Nanobody recognition of a cysteine proteinase inhibitor 8-like protein from Cucurbita

A surface that mixes exposed hydrophobic groups with charged side chains poses a double problem: a binder must cover the former closely without stripping the latter of water and leaving them unpaired. The site studied here, on a cysteine proteinase inhibitor 8-like protein from Cucurbita, was of this kind, and the binder was a nanobody. All structures and binding outcomes were computational predictions, not measurements.

Target sequence: MSSVPGGPVPVDPNDPHVRDIGEWAVKEHNKQSGDSLKFLEVVSGSKQIVSGVLYKLVLLVDVGANHHRKYEAKVLEQPWEEPPRKLESFHILLQE

Starting nanobody: QVQLVESGGGLVQAGDSLRLSCAASGLTSSIYMMGWFRQAPGREREFVASITIYGDRIYGTDSVKGRFAISRDNAKNTMYLQMNSLKPEDTAVYYCAAATTIPLRGFRIYWGQGTQVTVSS

Computed backbone of the complex, before any changes:
Amino acid sequence: MSSVPGGPVPVDPNDPHVRDIGEWAVKEHNKQSGDSLKFLEVVSGSKQIVSGVLYKLVLLVDVGANHHRKYEAKVLEQPWEEPPRKLESFHILLQE
Amino acid sequence: QVQLVESGGGLVQAGDSLRLSCAASGLTSSIYMMGWFRQAPGREREFVASITIYGDRIYGTDSVKGRFAISRDNAKNTMYLQMNSLKPEDTAVYYCAAATTIPLRGFRIYWGQGTQVTVSS
């Protein structure tokens, strides 16, 4: 049994729990910022075991009028804590 | 709904081993993480270890990591805690917990009723 947390590992974007994390992140962002973004899907992501599970997800989001943009969300999930999820970061990924 | 039943507790001597089991039933497809907590008399409930449905393990303290091993049999919806080199300070009621989520219905934690582990010197 290793005492050292492993590094990030990929997640399945179609996993129902991963999708739930992504959708929650968009809703939490809207609540905090006053935005009206619409979650569409998880594009890709990773998870890392820390004092819980840290998800780093790339999300496809409708930013209005069916304009699709990618965002990165970091969500710390500690189901035994209150609150059990924290939105650590949420920002648009700009194409260069 | 999820129901959790712990078993495997008992009275043992310092240095002994015990294996706790937690069987989950009901809407078990909604479970994404299970864990063990313990509570000694007069103390707050303490996180011991947890495991995801993918086998990711999280331990509360270094002392626990060196002596306890959490595992899960997904086919049986059963989680285990192997406790080795038990010490009197491990004496507590051990609780199983399951973290669940269902899209659009939200987040919920279920708890078992506990199993007593007593370690005499």
């Amino acid at each position: 049994m290793s005492s050292v947390p492993g590094g990030p590992v990929p997640v399945d974007p179609n996993d129902p729990h991963v999708r739930d994390i992504g959708e929650w992140a968009v809703k939490e962002h809207n609540k905090q910022s006053g935005d009206s973004l619409k979650f569409l899907e998880v594009v890709s992501g990773s998870k890392q075991i820390v004092s819980g599970v840290l998800y780093k997800l790339v999300l496809l989001v409708d930013v209005g009028a069916n304009h699709h943009r990618k965002y990165e969300a970091k969500v710390l999930e500690q189901p035994w804590e209150e609150p059990p999820r924290k939105l650590e970061s949420f920002h648009i990924l700009l194409q260069e | 709904q999820v129901q959790l039943v712990e078993s495997g507790g008992g009275l043992v001597q310092a240095g002994d081993s015990l294996r706790l089991s937690c069987a989950a039933s009901g809407l078990t497809s909604s479970i994404y993480m299970m864990g063990w907590f313990r509570q000694a008399p007069g103390r707050e409930r303490e996180f011991v270890a947890s495991i995801t449905i993918y086998g990711d393990r999280i331990y509360g303290t270094d002392s626990v990591k060196g002596r306890f091993a959490i595992s899960r049999d997904n086919a049986k919806n059963t989680m285990y805690l192997q406790m080795n080199s038990l010490k009197p300070e491990d004496t507590a009621v051990y609780y199983c917990a399951a973290a669940t989520t269902i899209p659009l219905r939200g987040f919920r934690i279920y708890w078992g009723q506990g199993t007593q582990v007593t370690v005499s010197s």

Residues were numbered sequentially along each chain, not by an antibody scheme. Initially, binder Met33, Phe37, Phe47, Ser50, Ala97, Ala99 and Ile109 surrounded Trp80, in a target loop. Binder Tyr32 lay against target His17, Glu77 and Pro79, while CDR2 reached target Asp15, Lys47, Ile49 and Gly52. Each mutant was made from, and compared with, the running best.

1. P103R, in CDR3, was predicted to improve binding greatly. Proline had made no steady contact, whereas arginine formed a salt bridge with Glu23 on the target helix. Binder Leu104 also gained packing on that glutamate and a backbone hydrogen bond to target Asp20, and binder Tyr32 bonded to target Tyr55. These gains apparently outweighed some lost packing elsewhere, and the mutant became the running best.

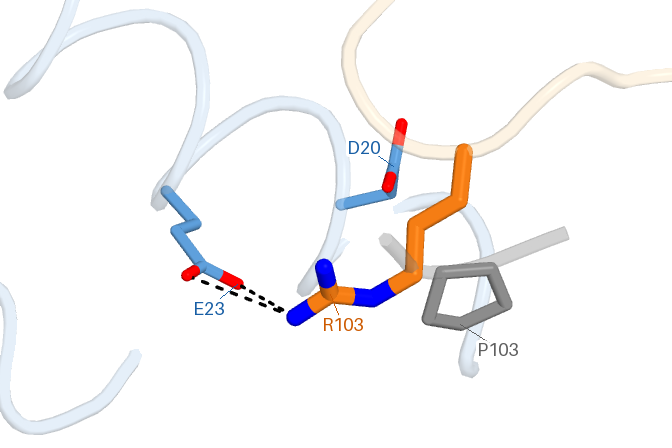
P103R with target Asp20 and Glu23; in close-ups the old side chain is gray, the new one orange and target residues blue. The close-ups each come from a single predicted structure, whose polar contacts are dashed; a bond that most other predictions lack is treated as absent in the text.

2. Y32Q/G55D was predicted to bind much more weakly. In CDR1, glutamine kept the packing on target His17 but lost Pro79 and the hydrogen bonds to Tyr55 and Glu77. The pose shifted, and the new CDR2 aspartate merely took over binder Asp56's salt bridge with target Lys47. Losing the tyrosine was a plausible cause, though not an isolated one.

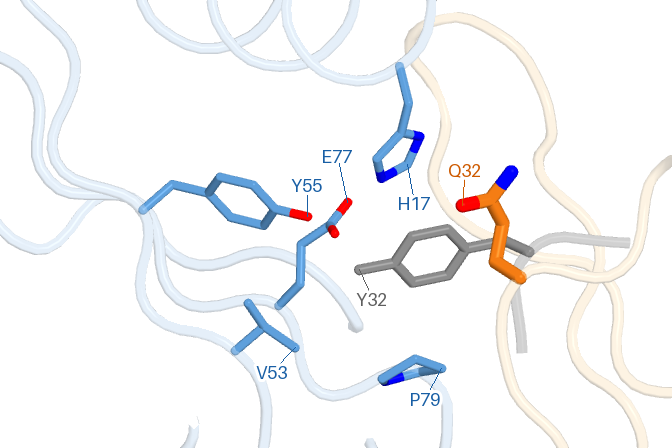
Y32Q with target His17, Val53, Tyr55, Glu77 and Pro79.

3. With T101A/R105E, both in CDR3, computed binding went up. Alanine, like threonine, only grazed target His17, and glutamate gave up arginine's marginal contact with target Pro84. The contacts did not explain the gain, but both mutations were carried forward.

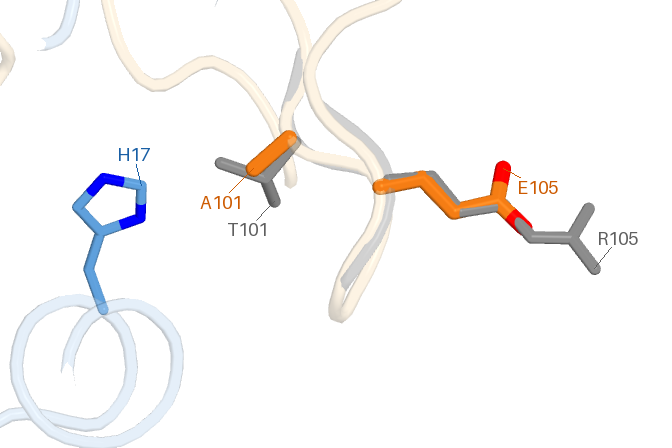
T101A/R105E with target His17.

4. I109V was predicted to be severely damaging. This CDR3 isoleucine had packed against target Trp80, and with valine no reliable complex was modelled. Sensitivity to the loss of one carbon suggested a close fit around the indole ring.

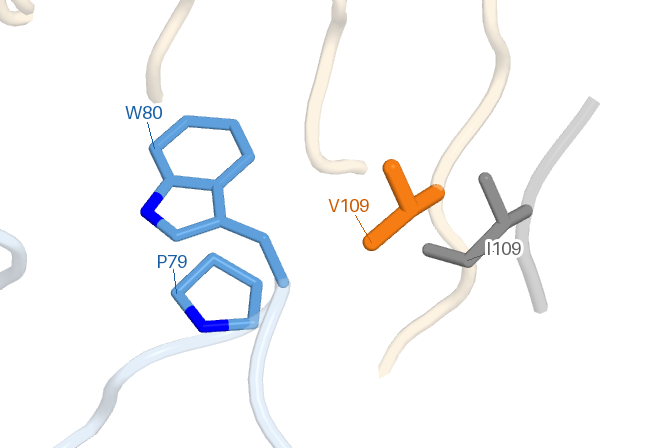
I109V with target Pro79 and Trp80.

5. The reversion R103P sent computed binding sharply down. Proline only brushed target Asp20, and the salt bridge to Glu23 vanished. Binder Tyr32 also lost its bond to target Tyr55, and binder Leu104 its packing on target Trp24, suggesting that arginine helped to seat neighbouring residues.

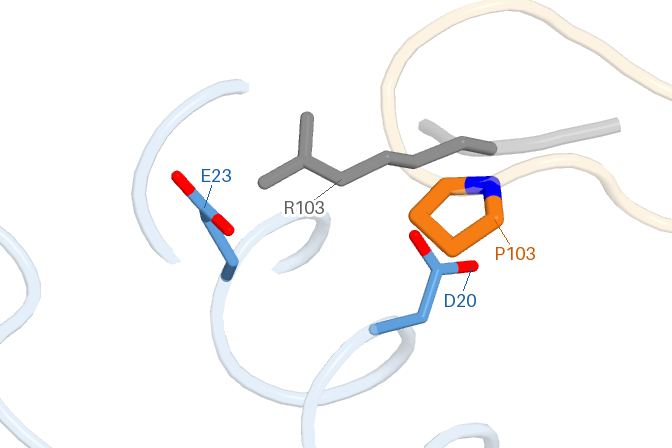
R103P with target Asp20 and Glu23.

6. Y32E/I109V was predicted to bind far worse. No dependable pose remained to replace the binder's tyrosine hydrogen bonds or its isoleucine packing on target Trp80. Glutamate might have been repelled by target Glu77, but I109V alone had already had this effect.

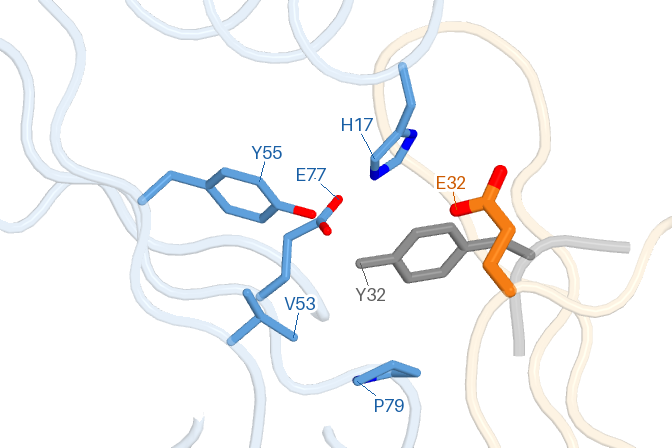
Y32E with target His17, Val53, Tyr55, Glu77 and Pro79.

7. Y54I/I109Y was predicted to impair binding severely, and its pose was uncertain. The first mutation removed the CDR2 tyrosine that hydrogen-bonded to target Asp15; the second put a bulky ring where isoleucine had met target Trp80. Either could have been responsible.

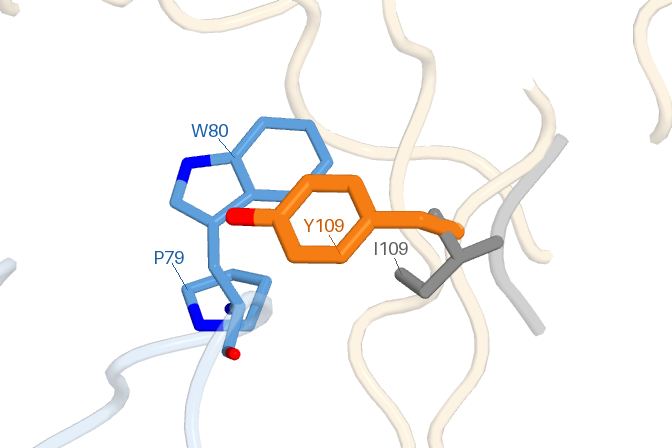
I109Y, laid onto the earlier design's pose, with target Pro79 and Trp80.

8. For Y32F/F107Y, computed binding fell steeply. Binder Phe32 still packed on target His17 and Pro79 but, lacking a hydroxyl, could not bond to Tyr55 or Glu77. In CDR3, Tyr107 left target His17, gaining hydrogen bonds to Glu77 and Arg85. Moving a hydroxyl between the two rings was evidently a poor exchange.

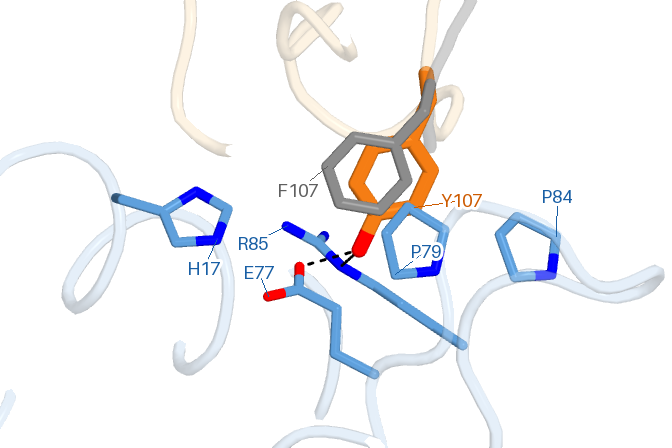
F107Y with target His17, Glu77, Pro79, Pro84 and Arg85.

9. A99N was predicted to bind much worse. The CDR3 alanine had rested against target Trp80, and the mutant could not be placed with confidence. A larger, polar amide probably did not fit where a methyl group had met the indole.

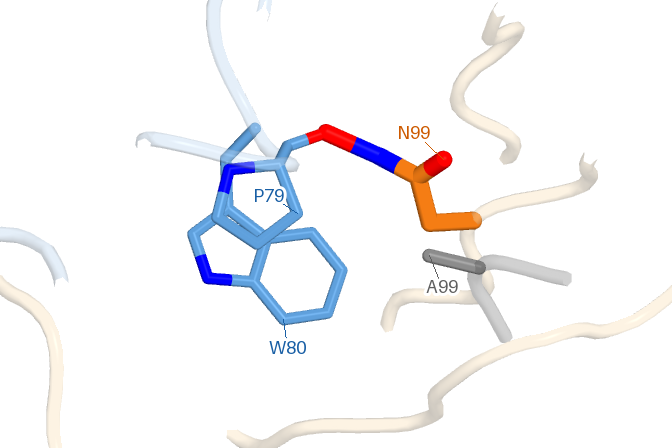
A99N with target Pro79 and Trp80.

10. R57I/F107Y was predicted to bind more tightly. In CDR2, isoleucine skimmed target Ile49 as arginine had. Binder Tyr107 again hydrogen-bonded to target Glu77 and Arg85, keeping phenylalanine's packing on Pro79 and Pro84, and binder Tyr32 regained packing on Glu77. Both mutations entered the running best. Their contributions were not separated, but the result implicated Y32F in the decline of mutant 8.

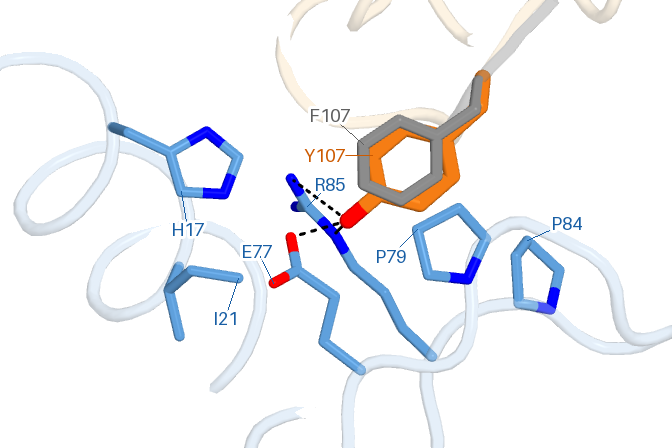
F107Y with target His17, Ile21, Glu77, Pro79, Pro84 and Arg85.

11. M33W/T52I lowered computed binding greatly and gave no credible pose. Methionine in CDR1 had packed on target Pro79 and Trp80, while threonine in CDR2 had scarcely reached target Val53. Both replacements were larger, so crowding was possible at either position.

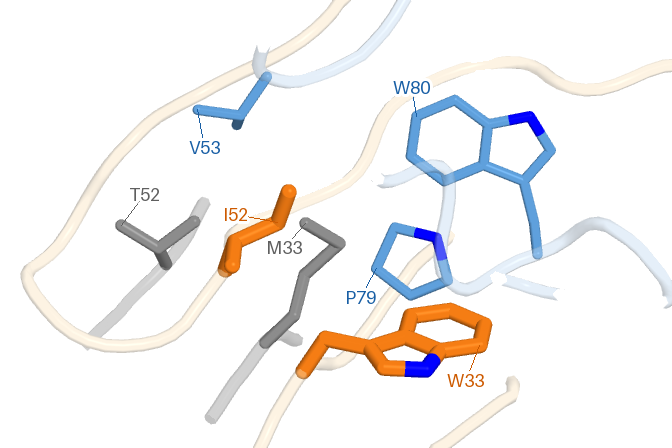
M33W/T52I with target Val53, Pro79 and Trp80.

12. R108N was predicted to be tolerated, leaving binding essentially unchanged. Neither side chain at this CDR3 position made lasting contact with the target, and the running best kept arginine.

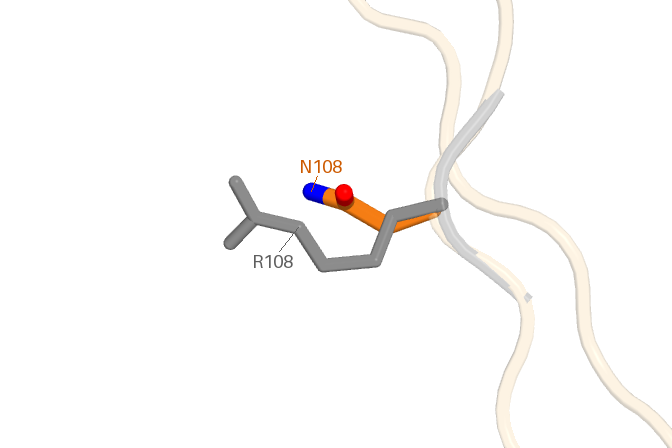
R108N, with no target residue near enough to be drawn.

13. A101N/L104K was predicted to be highly damaging. Asparagine lost alanine's faint contact with target His17. Leucine had packed on target Glu23 and Trp24 and bonded through its backbone to Asp20; lysine lost these contacts and lay near target Lys27, where repulsion was likely. Binder Tyr107 also parted from target Arg85.

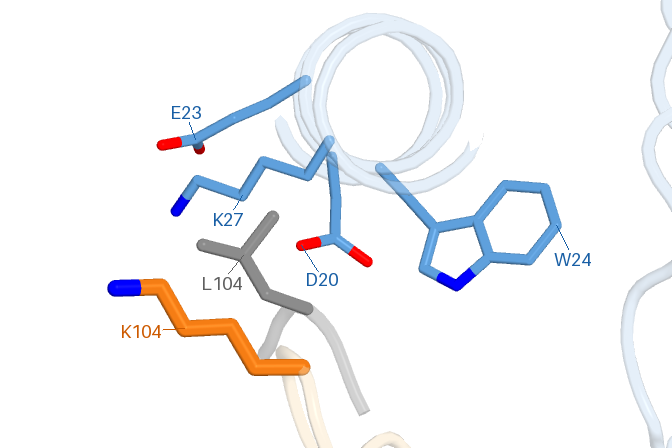
L104K with target Asp20, Glu23, Trp24 and Lys27.

14. With L104G/Y107F, computed binding went down. Glycine preserved the backbone bond to target Asp20 but had no side chain to cover Glu23 and Trp24. Phenylalanine returned to target His17 and forfeited the hydrogen bonds to Glu77 and Arg85. Either loss may have contributed.

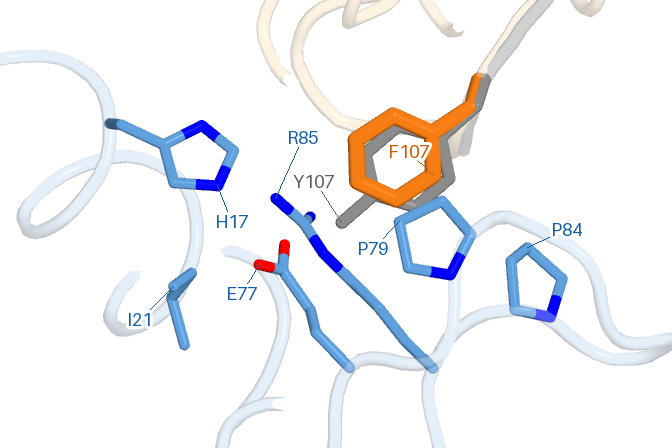
Y107F with target His17, Ile21, Glu77, Pro79, Pro84 and Arg85.

15. A99S/Y107F was predicted to bind far more weakly. Serine hardly reached target Trp80, on which alanine had packed, and phenylalanine retained only target Pro79 and Pro84. CDR3 appeared to rearrange: Ile102 gained contacts with target His17, but Arg103 lost its salt bridge. As with A99N, polarity beside the indole may have been unfavourable.

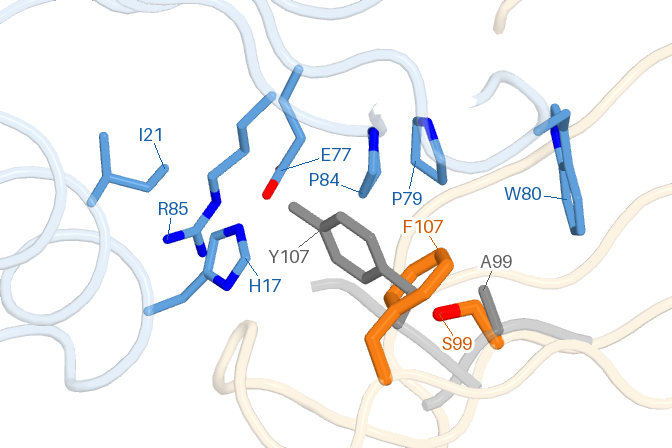
A99S/Y107F with target His17, Ile21, Glu77, Pro79, Trp80, Pro84 and Arg85.

16. R103N/Y107K was predicted to impair binding greatly. Asparagine bonded to target Asp20 instead of pairing with Glu23, and lysine kept none of the tyrosine's contacts. Binder Ile102 moved onto target Glu77, Pro84 and Arg85, but binder Leu104 lost Asp20 and Glu23. The new contacts apparently could not compensate.

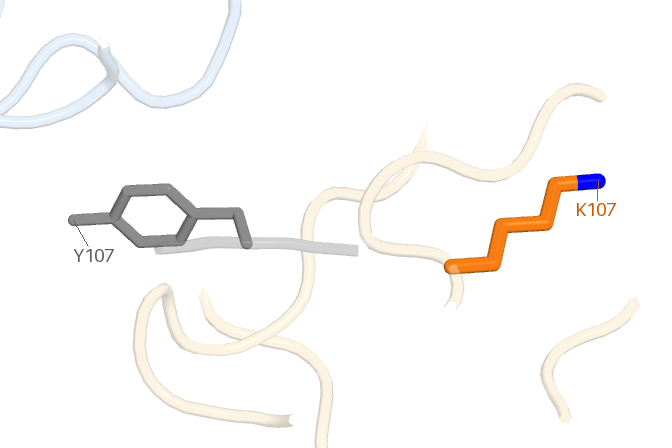
Y107K, with the old binder laid onto the new pose and no target residue near enough to be drawn.

17. Y32K caused a large drop in computed binding. Although lysine might have paired with target Glu77, it only grazed His17, giving up the tyrosine's packing and both hydrogen bonds. Binder Tyr107 traded target Arg85 for His17. This single mutation supported the inference that position 32 needed tyrosine's ring and hydroxyl.

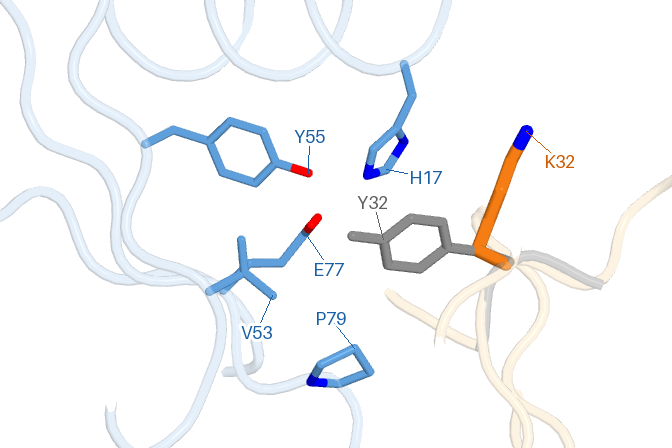
Y32K with target His17, Val53, Tyr55, Glu77 and Pro79.

18. A101Y/L104K was predicted to bind worse. Tyrosine, unlike alanine, packed on and hydrogen-bonded to target Asp20 and Arg85, but lysine kept none of leucine's contacts with the helix. The decline was smaller than with A101N/L104K, so the tyrosine may have partly offset that loss.

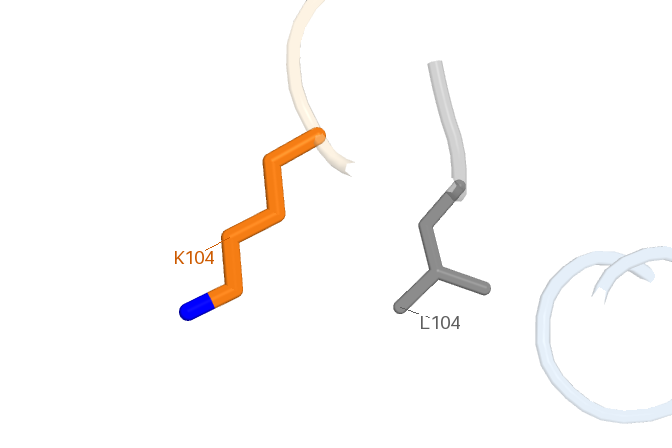
L104K, with the old binder laid onto the new pose and no target residue near enough to be drawn.

19. M33V/A97Y was predicted to be strongly damaging. Valine kept methionine's contact with target Pro79 but not with Trp80. The CDR3 tyrosine packed on Trp80, as alanine had, yet binder Ala99 lost that contact and binder Ile58 gained it. The pocket seemed to have been reshaped, and binder Tyr107 also lost its bond to target Arg85.

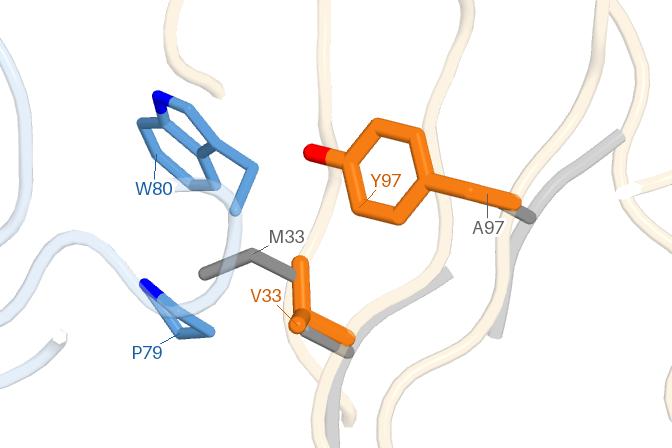
M33V/A97Y with target Pro79 and Trp80.

The best design overall was mutant 10, which carried R57I/T101A/P103R/R105E/F107Y. It had a confidently modelled interface and was predicted to bind far better than the starting nanobody.

Final nanobody: QVQLVESGGGLVQAGDSLRLSCAASGLTSSIYMMGWFRQAPGREREFVASITIYGDIIYGTDSVKGRFAISRDNAKNTMYLQMNSLKPEDTAVYYCAAATAIRLEGYRIYWGQGTQVTVSS

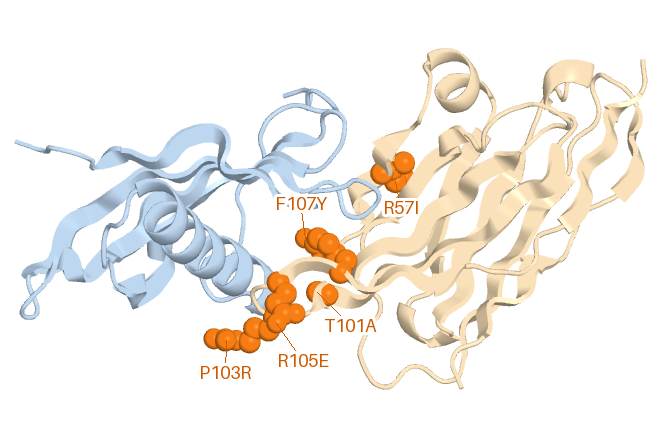
The final complex, with the target pale blue, the binder pale orange and side chains that differ from the start as orange spheres.

Taken together, the predictions favoured a snug, largely nonpolar pocket for target Trp80, lined by binder Met33, Phe37, Phe47, Ser50, Ala97, Ala99 and Ile109. Beside it they favoured tyrosine at binder position 32, packing on target His17 and Pro79 and bonding to Tyr55 and Glu77. Tyrosine also suited position 107, where it reached target Glu77 and Arg85, although its benefit was never isolated. Against the target helix, they favoured arginine at 103 to pair with Glu23 and leucine at 104 to cover Trp24. Binder Tyr54 and Asp56 supplied polar partners for target Asp15 and Lys47, though neither was tested alone. The changes to avoid were resizing the pocket's side chains, adding polarity at 99, replacing Tyr32 or Arg103, and placing lysine at 104, near target Lys27.